# Designing a minibinder for nucleoside 2-deoxyribosyltransferase

The target was nucleoside 2-deoxyribosyltransferase from Desulfovibrionaceae.

Target sequence: MRTQHWQPRRARESIGLVFAAACWHTVGMATIYLAGPLFCGPRQAWHRAVKARIETETGHAVIWPFELFTQEAIEAWGQDAPRQVMTHCRDALAACSLVVALLDGTQVDDGTAWEIGFAHARCITVLGVRTDSRNVGDVPGAVVNSMIHASCETIVRGVDDLVALLRKY

Starting binder: LKELKIMIKSLEKMLKVLEKVYKQQEENHGKPPSESQVKYIKKLKKTIKKLKKIYKKLKREAKKKQ

Computed backbone of the complex, before any changes:
Amino acid sequence: MRTQHWQPRRARESIGLVFAAACWHTVGMATIYLAGPLFCGPRQAWHRAVKARIETETGHAVIWPFELFTQEAIEAWGQDAPRQVMTHCRDALAACSLVVALLDGTQVDDGTAWEIGFAHARCITVLGVRTDSRNVGDVPGAVVNSMIHASCETIVRGVDDLVALLRKY
Amino acid sequence: LKELKIMIKSLEKMLKVLEKVYKQQEENHGKPPSESQVKYIKKLKKTIKKLKKIYKKLKREAKKKQ
Repeated sequence: MRTQHWQPRRARESIGLVFAAACWHTVGMATIYLAGPLFCGPRQAWHRAVKARIETETGHAVIWPFELFTQEAIEAWGQDAPRQVMTHCRDALAACSLVVALLDGTQVDDGTAWEIGFAHARCITVLGVRTDSRNVGDVPGAVVNSMIHASCETIVRGVDDLVALLRKY
Repeated sequence: LKELKIMIKSLEKMLKVLEKVYKQQEENHGKPPSESQVKYIKKLKKTIKKLKKIYKKLKREAKKKQ
């Protein structure tokens, strides 16, 4: 772990967060939360392929939150569905070693942006993937909005680079 | 000693969540846990067991020093 000379949060909560973020070193492999547009039908095949590549080419485990839900369950929750979707995704993410966030589009998916912020606050490493050639950042040098861009440890531009990066983990 | 107990509890909570997620994955989409998912769960359980053993030893040693 790269140490910082300044640590704004300490006490027992900080120690617990550091242990949770570093638990994959102790286990010897990672479990990865694949963040992306959850209900975007056209992109599902690509997300599934990304999951498959990670698992087969790095050996790390992947949780793809699409697989946590069915249309039937969402309909059954009725007005409670937004809370149920958020809670299931948040809890699954909190149990993961790191996040791989899919950032394609003219606007990063707002659910994905929320998950990146949550992971960053919990000291869970976020690796961004943006294959979209359009930079849509709010300041010079930003590939996406600064809050998202800076919350990612790095942003790679392709799945080959993602796999190479994950082998370091 | 207290920090180790917190870490063990955190890992146990993570294990429970992951087992629930894999069960939902199978029930919802007919996909059993992948080979990598099974391997991760095994390693996590082994890690928790090892840490609990260390915790019990350290707790016993701390009690003797009182």

All structures and binding effects described here were computed, not measured.

Candidate 1. The binder received arginine in place of Glu3 and tyrosine in place of both Gln24 and Leu44. Gln24, on the first helix, had hydrogen-bonded to target His88, while Glu3 and Leu44 grazed target Phe19 and Val27, respectively. After these substitutions, predicted affinity showed a large loss against the starting design, which remained the baseline. No reliable bound structure emerged to explain why.

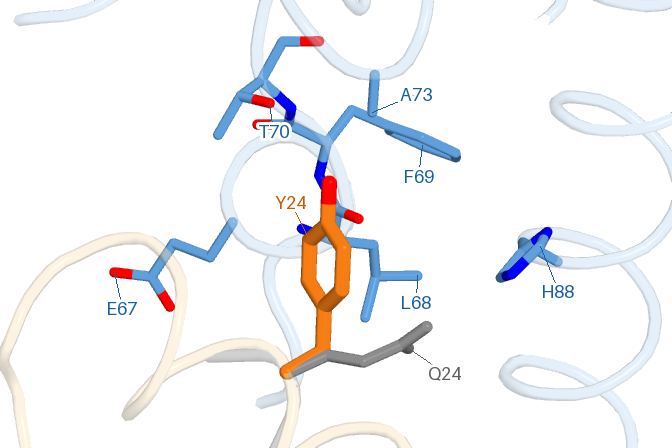
Tyrosine in place of Gln24, overlaid on the earlier pose near target Leu68 and His88, with the old side chain gray, the new one orange and target residues blue. In every panel, a dashed line is a polar contact in that particular model; the text goes by what most predictions agree on, which may be fewer bonds.

Candidate 2. Methionine went in place of Gln24, the binder's hydrogen-bond partner for target His88. With it introduced, predicted affinity rose, and this became the baseline. Met24 lay against target Leu68 and His88, suggesting that a flexible, nonpolar side chain suited this patch better than a polar amide.

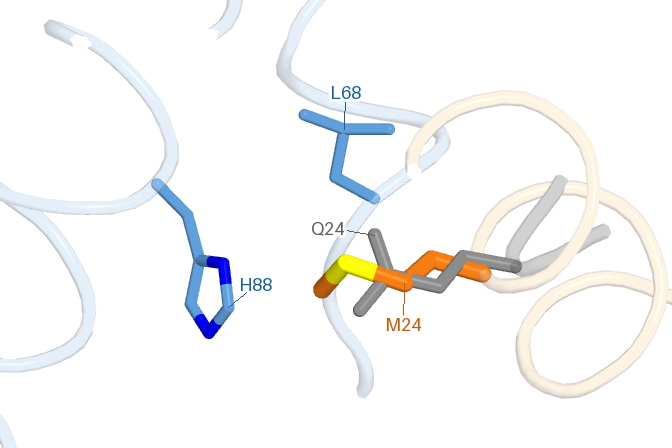
Methionine in place of Gln24, beside target Leu68 and His88.

Candidate 3. Proline replaced Leu18, glutamine replaced Asn28 and arginine replaced Lys43. Leu18 had touched target Ala95, Asn28 the target's Leu68 backbone and Thr70, and Lys43 target Val27 and Met29. The result for modelled binding was a loss relative to the baseline. The binder shifted, Pro18 met target Ile63, and Gln28 lacked asparagine's backbone hydrogen bond. Proline may also have strained the first helix.

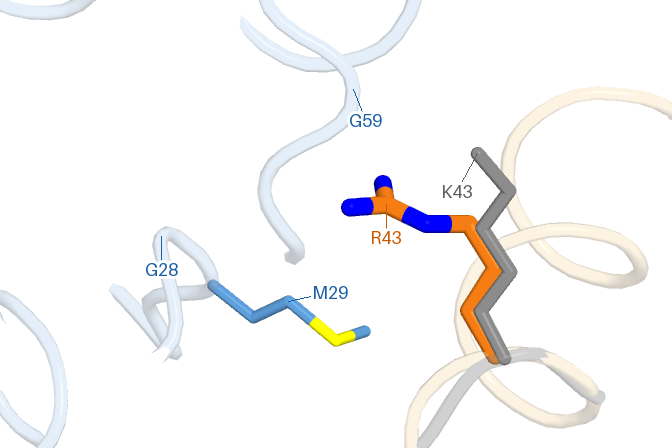
Arginine in place of Lys43 near target Met29, with the old binder overlaid on the new pose.

Candidate 4. Alanine went in place of His29, which ended the first helix, touched target Glu67 and hydrogen-bonded to the target backbone at Phe66 and Phe69. The change left predicted affinity about the same and was not kept. Ala29 retained only the Glu67 contact, though a new one between binder Tyr22 and target Ile63 may have compensated.

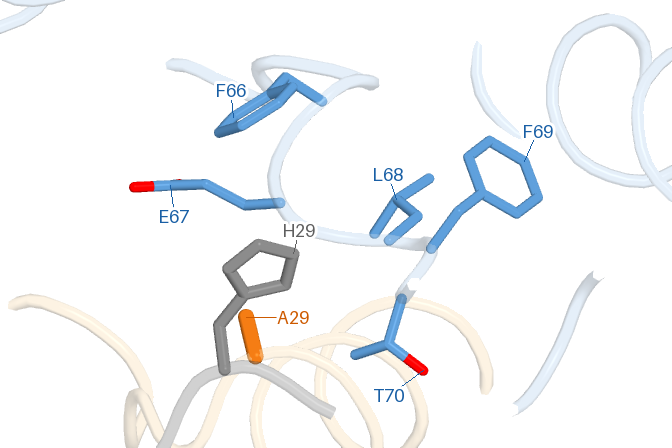
Alanine in place of His29, beside target Phe66, Glu67 and Phe69.

Candidate 5. Tryptophan replaced both Gln25 and Lys43, and valine replaced Asn28. Gln25 had brushed target Glu67, Asn28 had engaged target Leu68 and Thr70, and Lys43 had rested on target Val27 and Met29. The complex was predicted to form far less readily than the baseline's. Its geometry was uncertain, so crowding by the large rings and loss of asparagine's hydrogen bond were only possible causes.

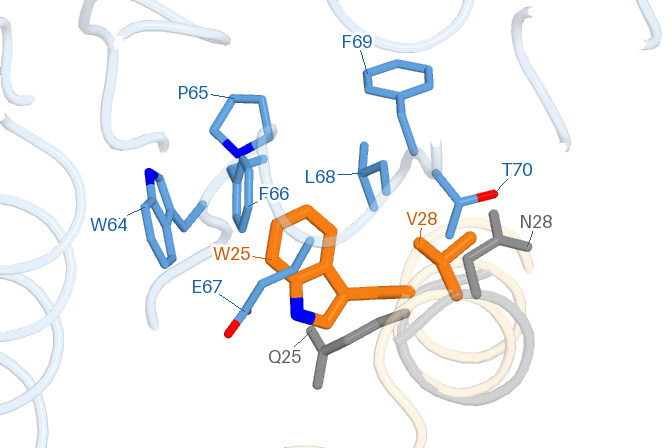
Valine in place of Asn28 and tryptophan in place of Gln25, overlaid on the earlier pose near target Glu67 and Leu68.

Candidate 6. Histidine replaced Asn28, arginine replaced Ser36 and glutamine replaced Tyr40. Asn28 and Ser36 had hydrogen-bonded to the target backbone at Leu68 and Gly59, respectively, while Tyr40, on the second helix, covered target Val27, Met29, Ala30 and Thr31. The variant was computed to be strongly affinity-lowering. It could not be placed reliably, but removing a broad aromatic surface was plausibly costly.

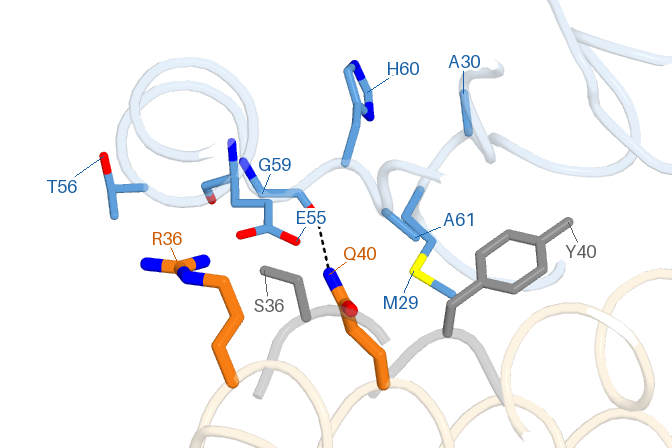
Glutamine in place of Tyr40 and arginine in place of Ser36, near target Met29 and Gly59.

Candidate 7. The second helix took aspartate in place of Ser36, tryptophan in place of Tyr40 and glutamate in place of Lys43. The serine had touched target Gly59 and Ala61, and the other two shared target Val27 and Met29. Afterward, predicted affinity showed a large loss against the baseline. With no dependable model of the complex, the effects of added negative charge and a bigger ring could not be separated.

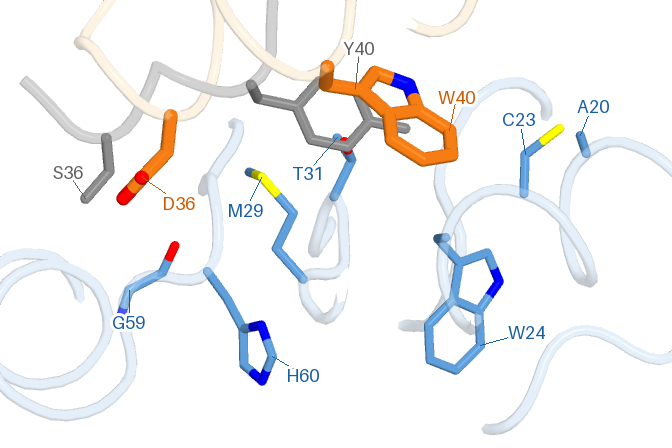
Tryptophan in place of Tyr40 and aspartate in place of Ser36, near target Met29, Thr31 and Gly59.

Candidate 8. Leucine replaced Lys20, methionine replaced Val21 and phenylalanine replaced Gln37. Lys20 had skimmed target His88, Val21 had nestled against target Ile63, Leu68 and Ala92, and Gln37 had hydrogen-bonded to the target's Val62 backbone. With these introduced, predicted affinity fell sharply. Phe37 took over the Ile63 contact from position 21, and the backbone bonds from binder positions 36 and 37 vanished, perhaps loosening the second helix's hold.

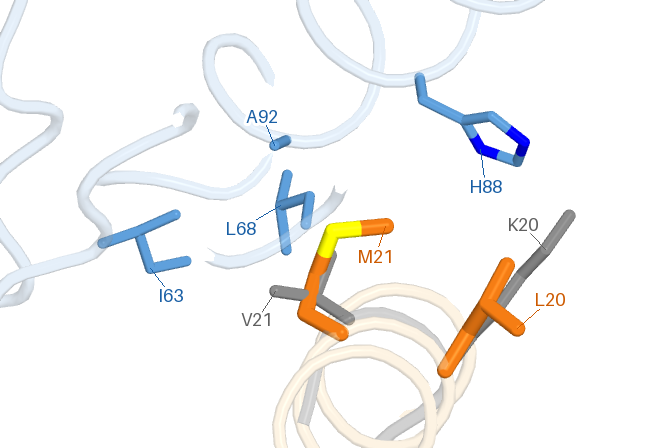
Methionine in place of Val21 and leucine in place of Lys20, near target Ile63, Leu68, His88 and Ala92.

Candidate 9. The binder took arginine in place of Leu18, threonine in place of Ser36 and methionine in place of Leu44. Leu18 had touched target Ala95, Ser36 target Gly59 and Ala61, and Leu44, faintly, target Val27. The result for modelled binding was a large loss relative to the baseline. No trustworthy arrangement was found, leaving the cause open.

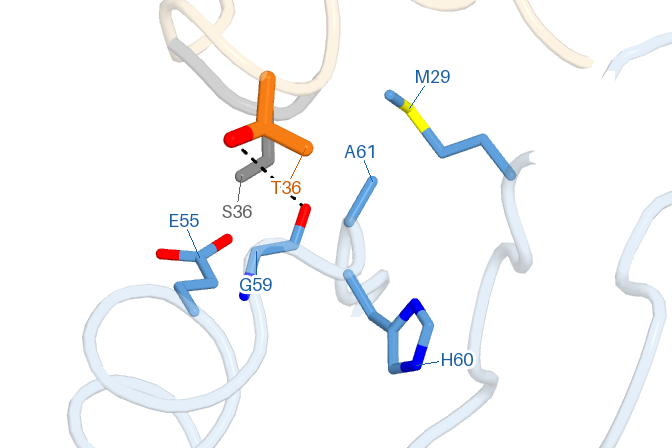
Threonine in place of Ser36, near target Gly59 and Ala61.

Candidate 10. Isoleucine went in place of Tyr22, a first-helix residue in light contact with target Thr31, Ala61 and Ile63. The change hardly altered predicted affinity, and the baseline stood. Ile22 just reached target Ile63, which binder Leu18 now also contacted, so the tyrosine ring probably contributed little.

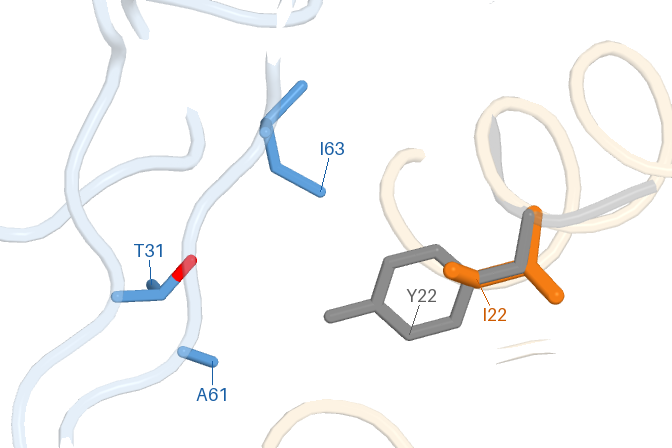
Isoleucine in place of Tyr22, near target Thr31, Ala61 and Ile63.

Candidate 11. Alanine went in place of Val21, which had sat against target Ile63, Leu68 and Ala92. The complex was predicted to form about as readily, so valine stayed. Ala21 made only glancing contact, but binder Leu18 and Tyr22 settled onto target Thr31 and Ile63, possibly making up the difference.

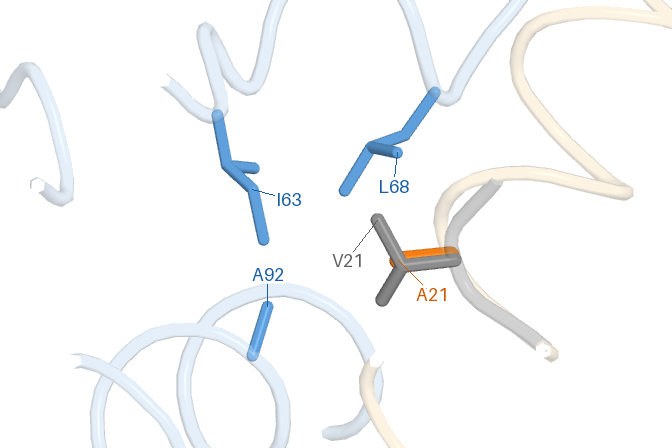
Alanine in place of Val21, near target Ile63, Leu68 and Ala92.

Candidate 12. Glutamine replaced Met14, glycine replaced Val17 and histidine replaced Leu18, all first-helix residues that had touched target Ala95. The variant was computed to be affinity-lowering and was dropped. His18 hydrogen-bonded to target Thr31, but Gln14 and Gly17 scarcely reached the target. Lost nonpolar contact and glycine's tendency to destabilize helices may have outweighed that bond.

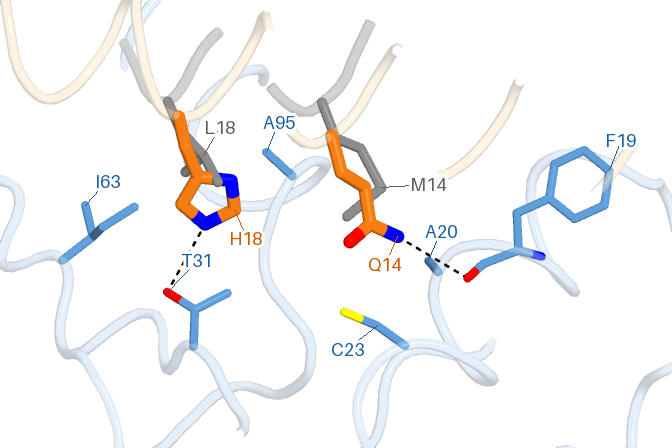
Histidine in place of Leu18 and glutamine in place of Met14, near target Cys23, Thr31 and Ala95.

Candidate 13. Isoleucine replaced Leu18, phenylalanine replaced Asn28 and glutamate replaced Ser34. Leu18 had touched target Ala95, Asn28 had bonded to the target's Leu68 backbone, and Ser34, in the binder's loop, to target Glu55. After these substitutions, predicted affinity showed a large loss against the baseline. No convincing pose emerged, though phenylalanine could not have kept asparagine's hydrogen bond, and Glu34 might have repelled target Glu55.

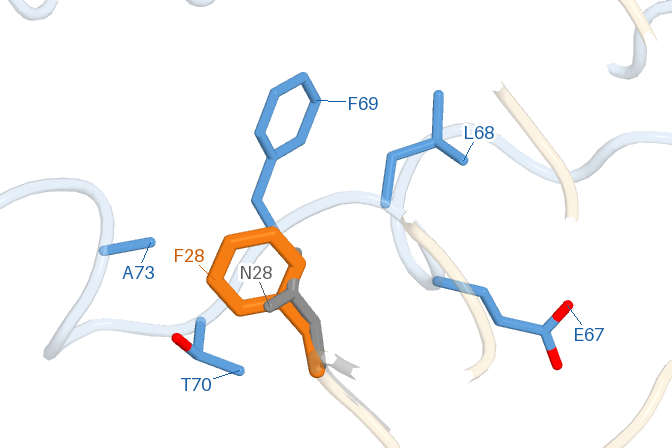
Phenylalanine in place of Asn28, overlaid on the earlier pose near target Leu68 and Thr70.

Candidate 14. The binder took phenylalanine in place of Met7, alanine in place of Ser36 and asparagine in place of Lys43. Met7 had touched target Phe19, Ser36 target Gly59 and Ala61, and Lys43 target Val27 and Met29. Predicted affinity held steady, and the baseline stayed. Phe7 still met target Phe19, Ala36 leaned on target Glu55 and Ala61, and Asn43 hydrogen-bonded to the target's Val27 backbone, apparently an even trade.

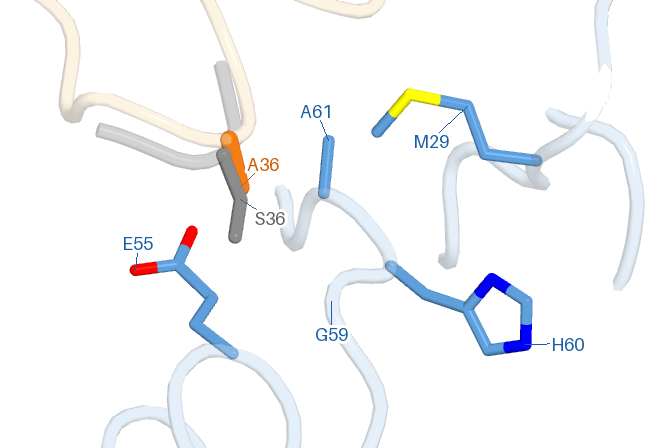
Alanine in place of Ser36, near target Glu55, Gly59 and Ala61.

Candidate 15. Lysine went in place of Leu11, which had rested on target Cys23 from the first helix. The result for modelled binding was rough parity with the baseline, which was retained. Lys11 only grazed that cysteine, suggesting the contact mattered little.

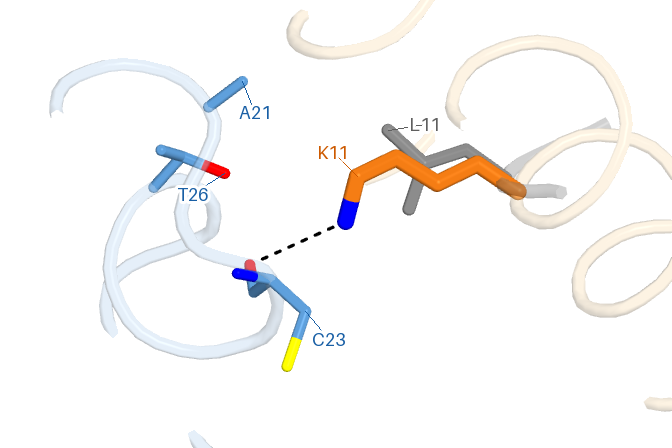
Lysine in place of Leu11, near target Cys23.

Candidate 16. Threonine replaced Ser10, histidine replaced Leu18 and alanine replaced Ser36. Ser10 had lacked a consistent partner, Leu18 had touched target Ala95, and Ser36 had bonded to the target's Gly59 backbone. The complex was predicted to form more readily, and all three substitutions entered the baseline. Thr10 reached target Cys23, His18 hydrogen-bonded to target Thr31, and Ala36 fitted against target Glu55, Gly59 and Ala61. His18 and Ala36 had each appeared in candidates that brought no gain, so the benefit may have depended on Thr10 or on the combination.

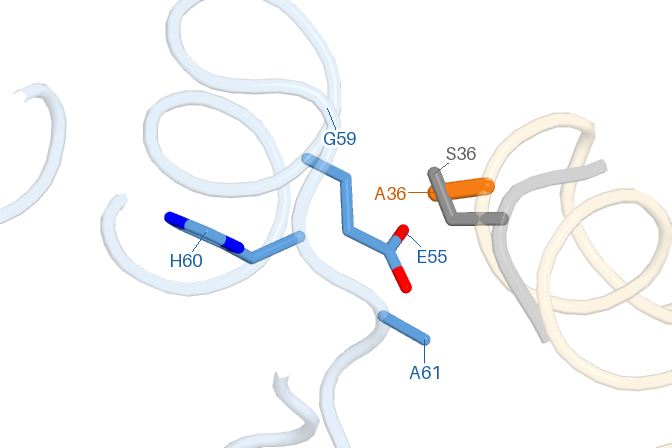
Alanine in place of Ser36, beside target Glu55, Gly59, His60 and Ala61.

Candidate 17. Leucine replaced Met7, arginine replaced Lys43 and alanine replaced Leu44. In the baseline, Met7 touched target Cys23, Lys43 lay on target Val27 and Met29, and Leu44 brushed that valine. The variant was computed to be affinity-enhancing and became the baseline. Leu7 met target Phe19 and Ala20, Arg43 hydrogen-bonded to the target's Val27 backbone, and Ala44 sat against target Trp24. Better packing along this nonpolar target helix may have outweighed the loss of His18's bond to target Thr31, though no substitution was tested alone.

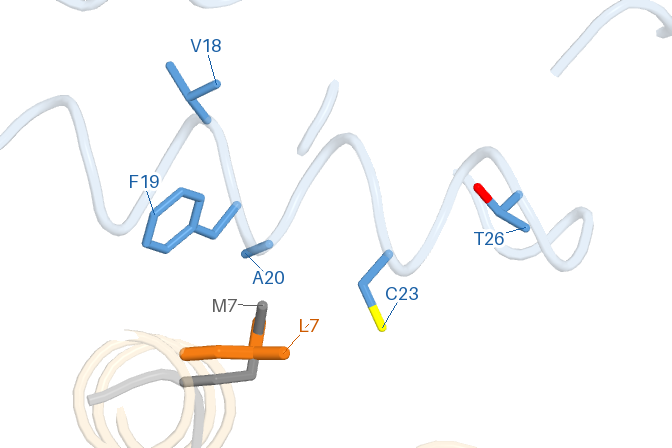
Leucine in place of Met7, near target Phe19, Ala20 and Cys23.

Candidate 18. Arginine replaced Tyr22, serine replaced Ala36 and glutamine replaced Arg43. Tyr22 had skimmed target Ala61 and Ile63, Ala36 had touched target Glu55 and Gly59, and Arg43 had engaged target Val27 and Met29. Afterward, predicted affinity showed a large loss against the baseline. Ser36 regained its bond to target Gly59, but Arg22 found no stable partner and Gln43 lacked arginine's backbone bond. Contacts lost elsewhere, including binder His18 with target Ala95, may have added to the cost.

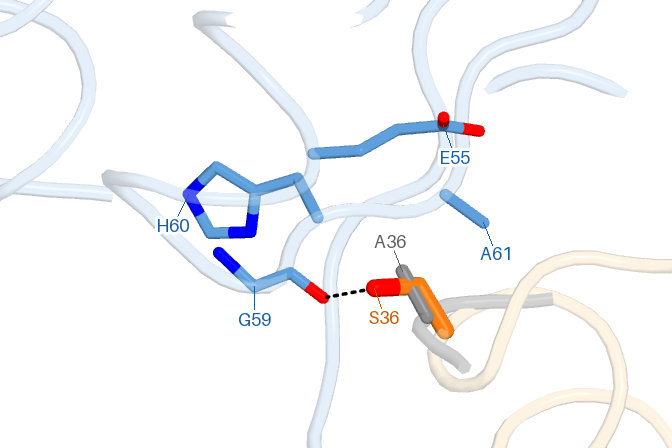
Serine in place of Ala36, near target Glu55, Gly59 and Ala61.

The best design was candidate 17, predicted to bind far better than the start. It carried Leu7, Thr10, His18, Met24, Ala36, Arg43 and Ala44.

Final binder: LKELKILIKTLEKMLKVHEKVYKMQEENHGKPPSEAQVKYIKRAKKTIKKLKKIYKKLKREAKKKQ

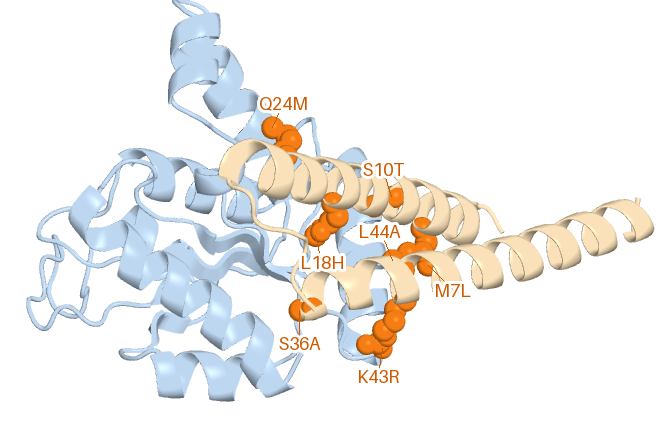
The final complex, with the target pale blue, the binder pale orange and side chains that differ from the start as orange spheres.

Overall, the predictions favored a largely nonpolar binding face supported by hydrogen bonds to the target backbone. The clearest preference was for flexible, nonpolar methionine at binder position 24, against target Leu68 and His88. In combinations, they favored Leu7, Thr10 and a small Ala44 along the target helix from Gly16 to Trp24, His18 between target Thr31 and Ala95, a compact Ala36 beside target Gly59, and Arg43 reaching the target's Val27 backbone.

They also favored keeping the binder's polar Asn28, Ser34 and Gln37, aromatic Tyr40, and nonpolar Met14 and Val17, although these were only ever changed in groups. Binder positions 11, 21, 22 and 29 each tolerated the single substitution tried. The changes to avoid, again judged only from combinations, were proline or glycine within the first helix, bulky aromatics at 24, 25, 28, 37 or 43, and charged side chains at 18, 34 or 36.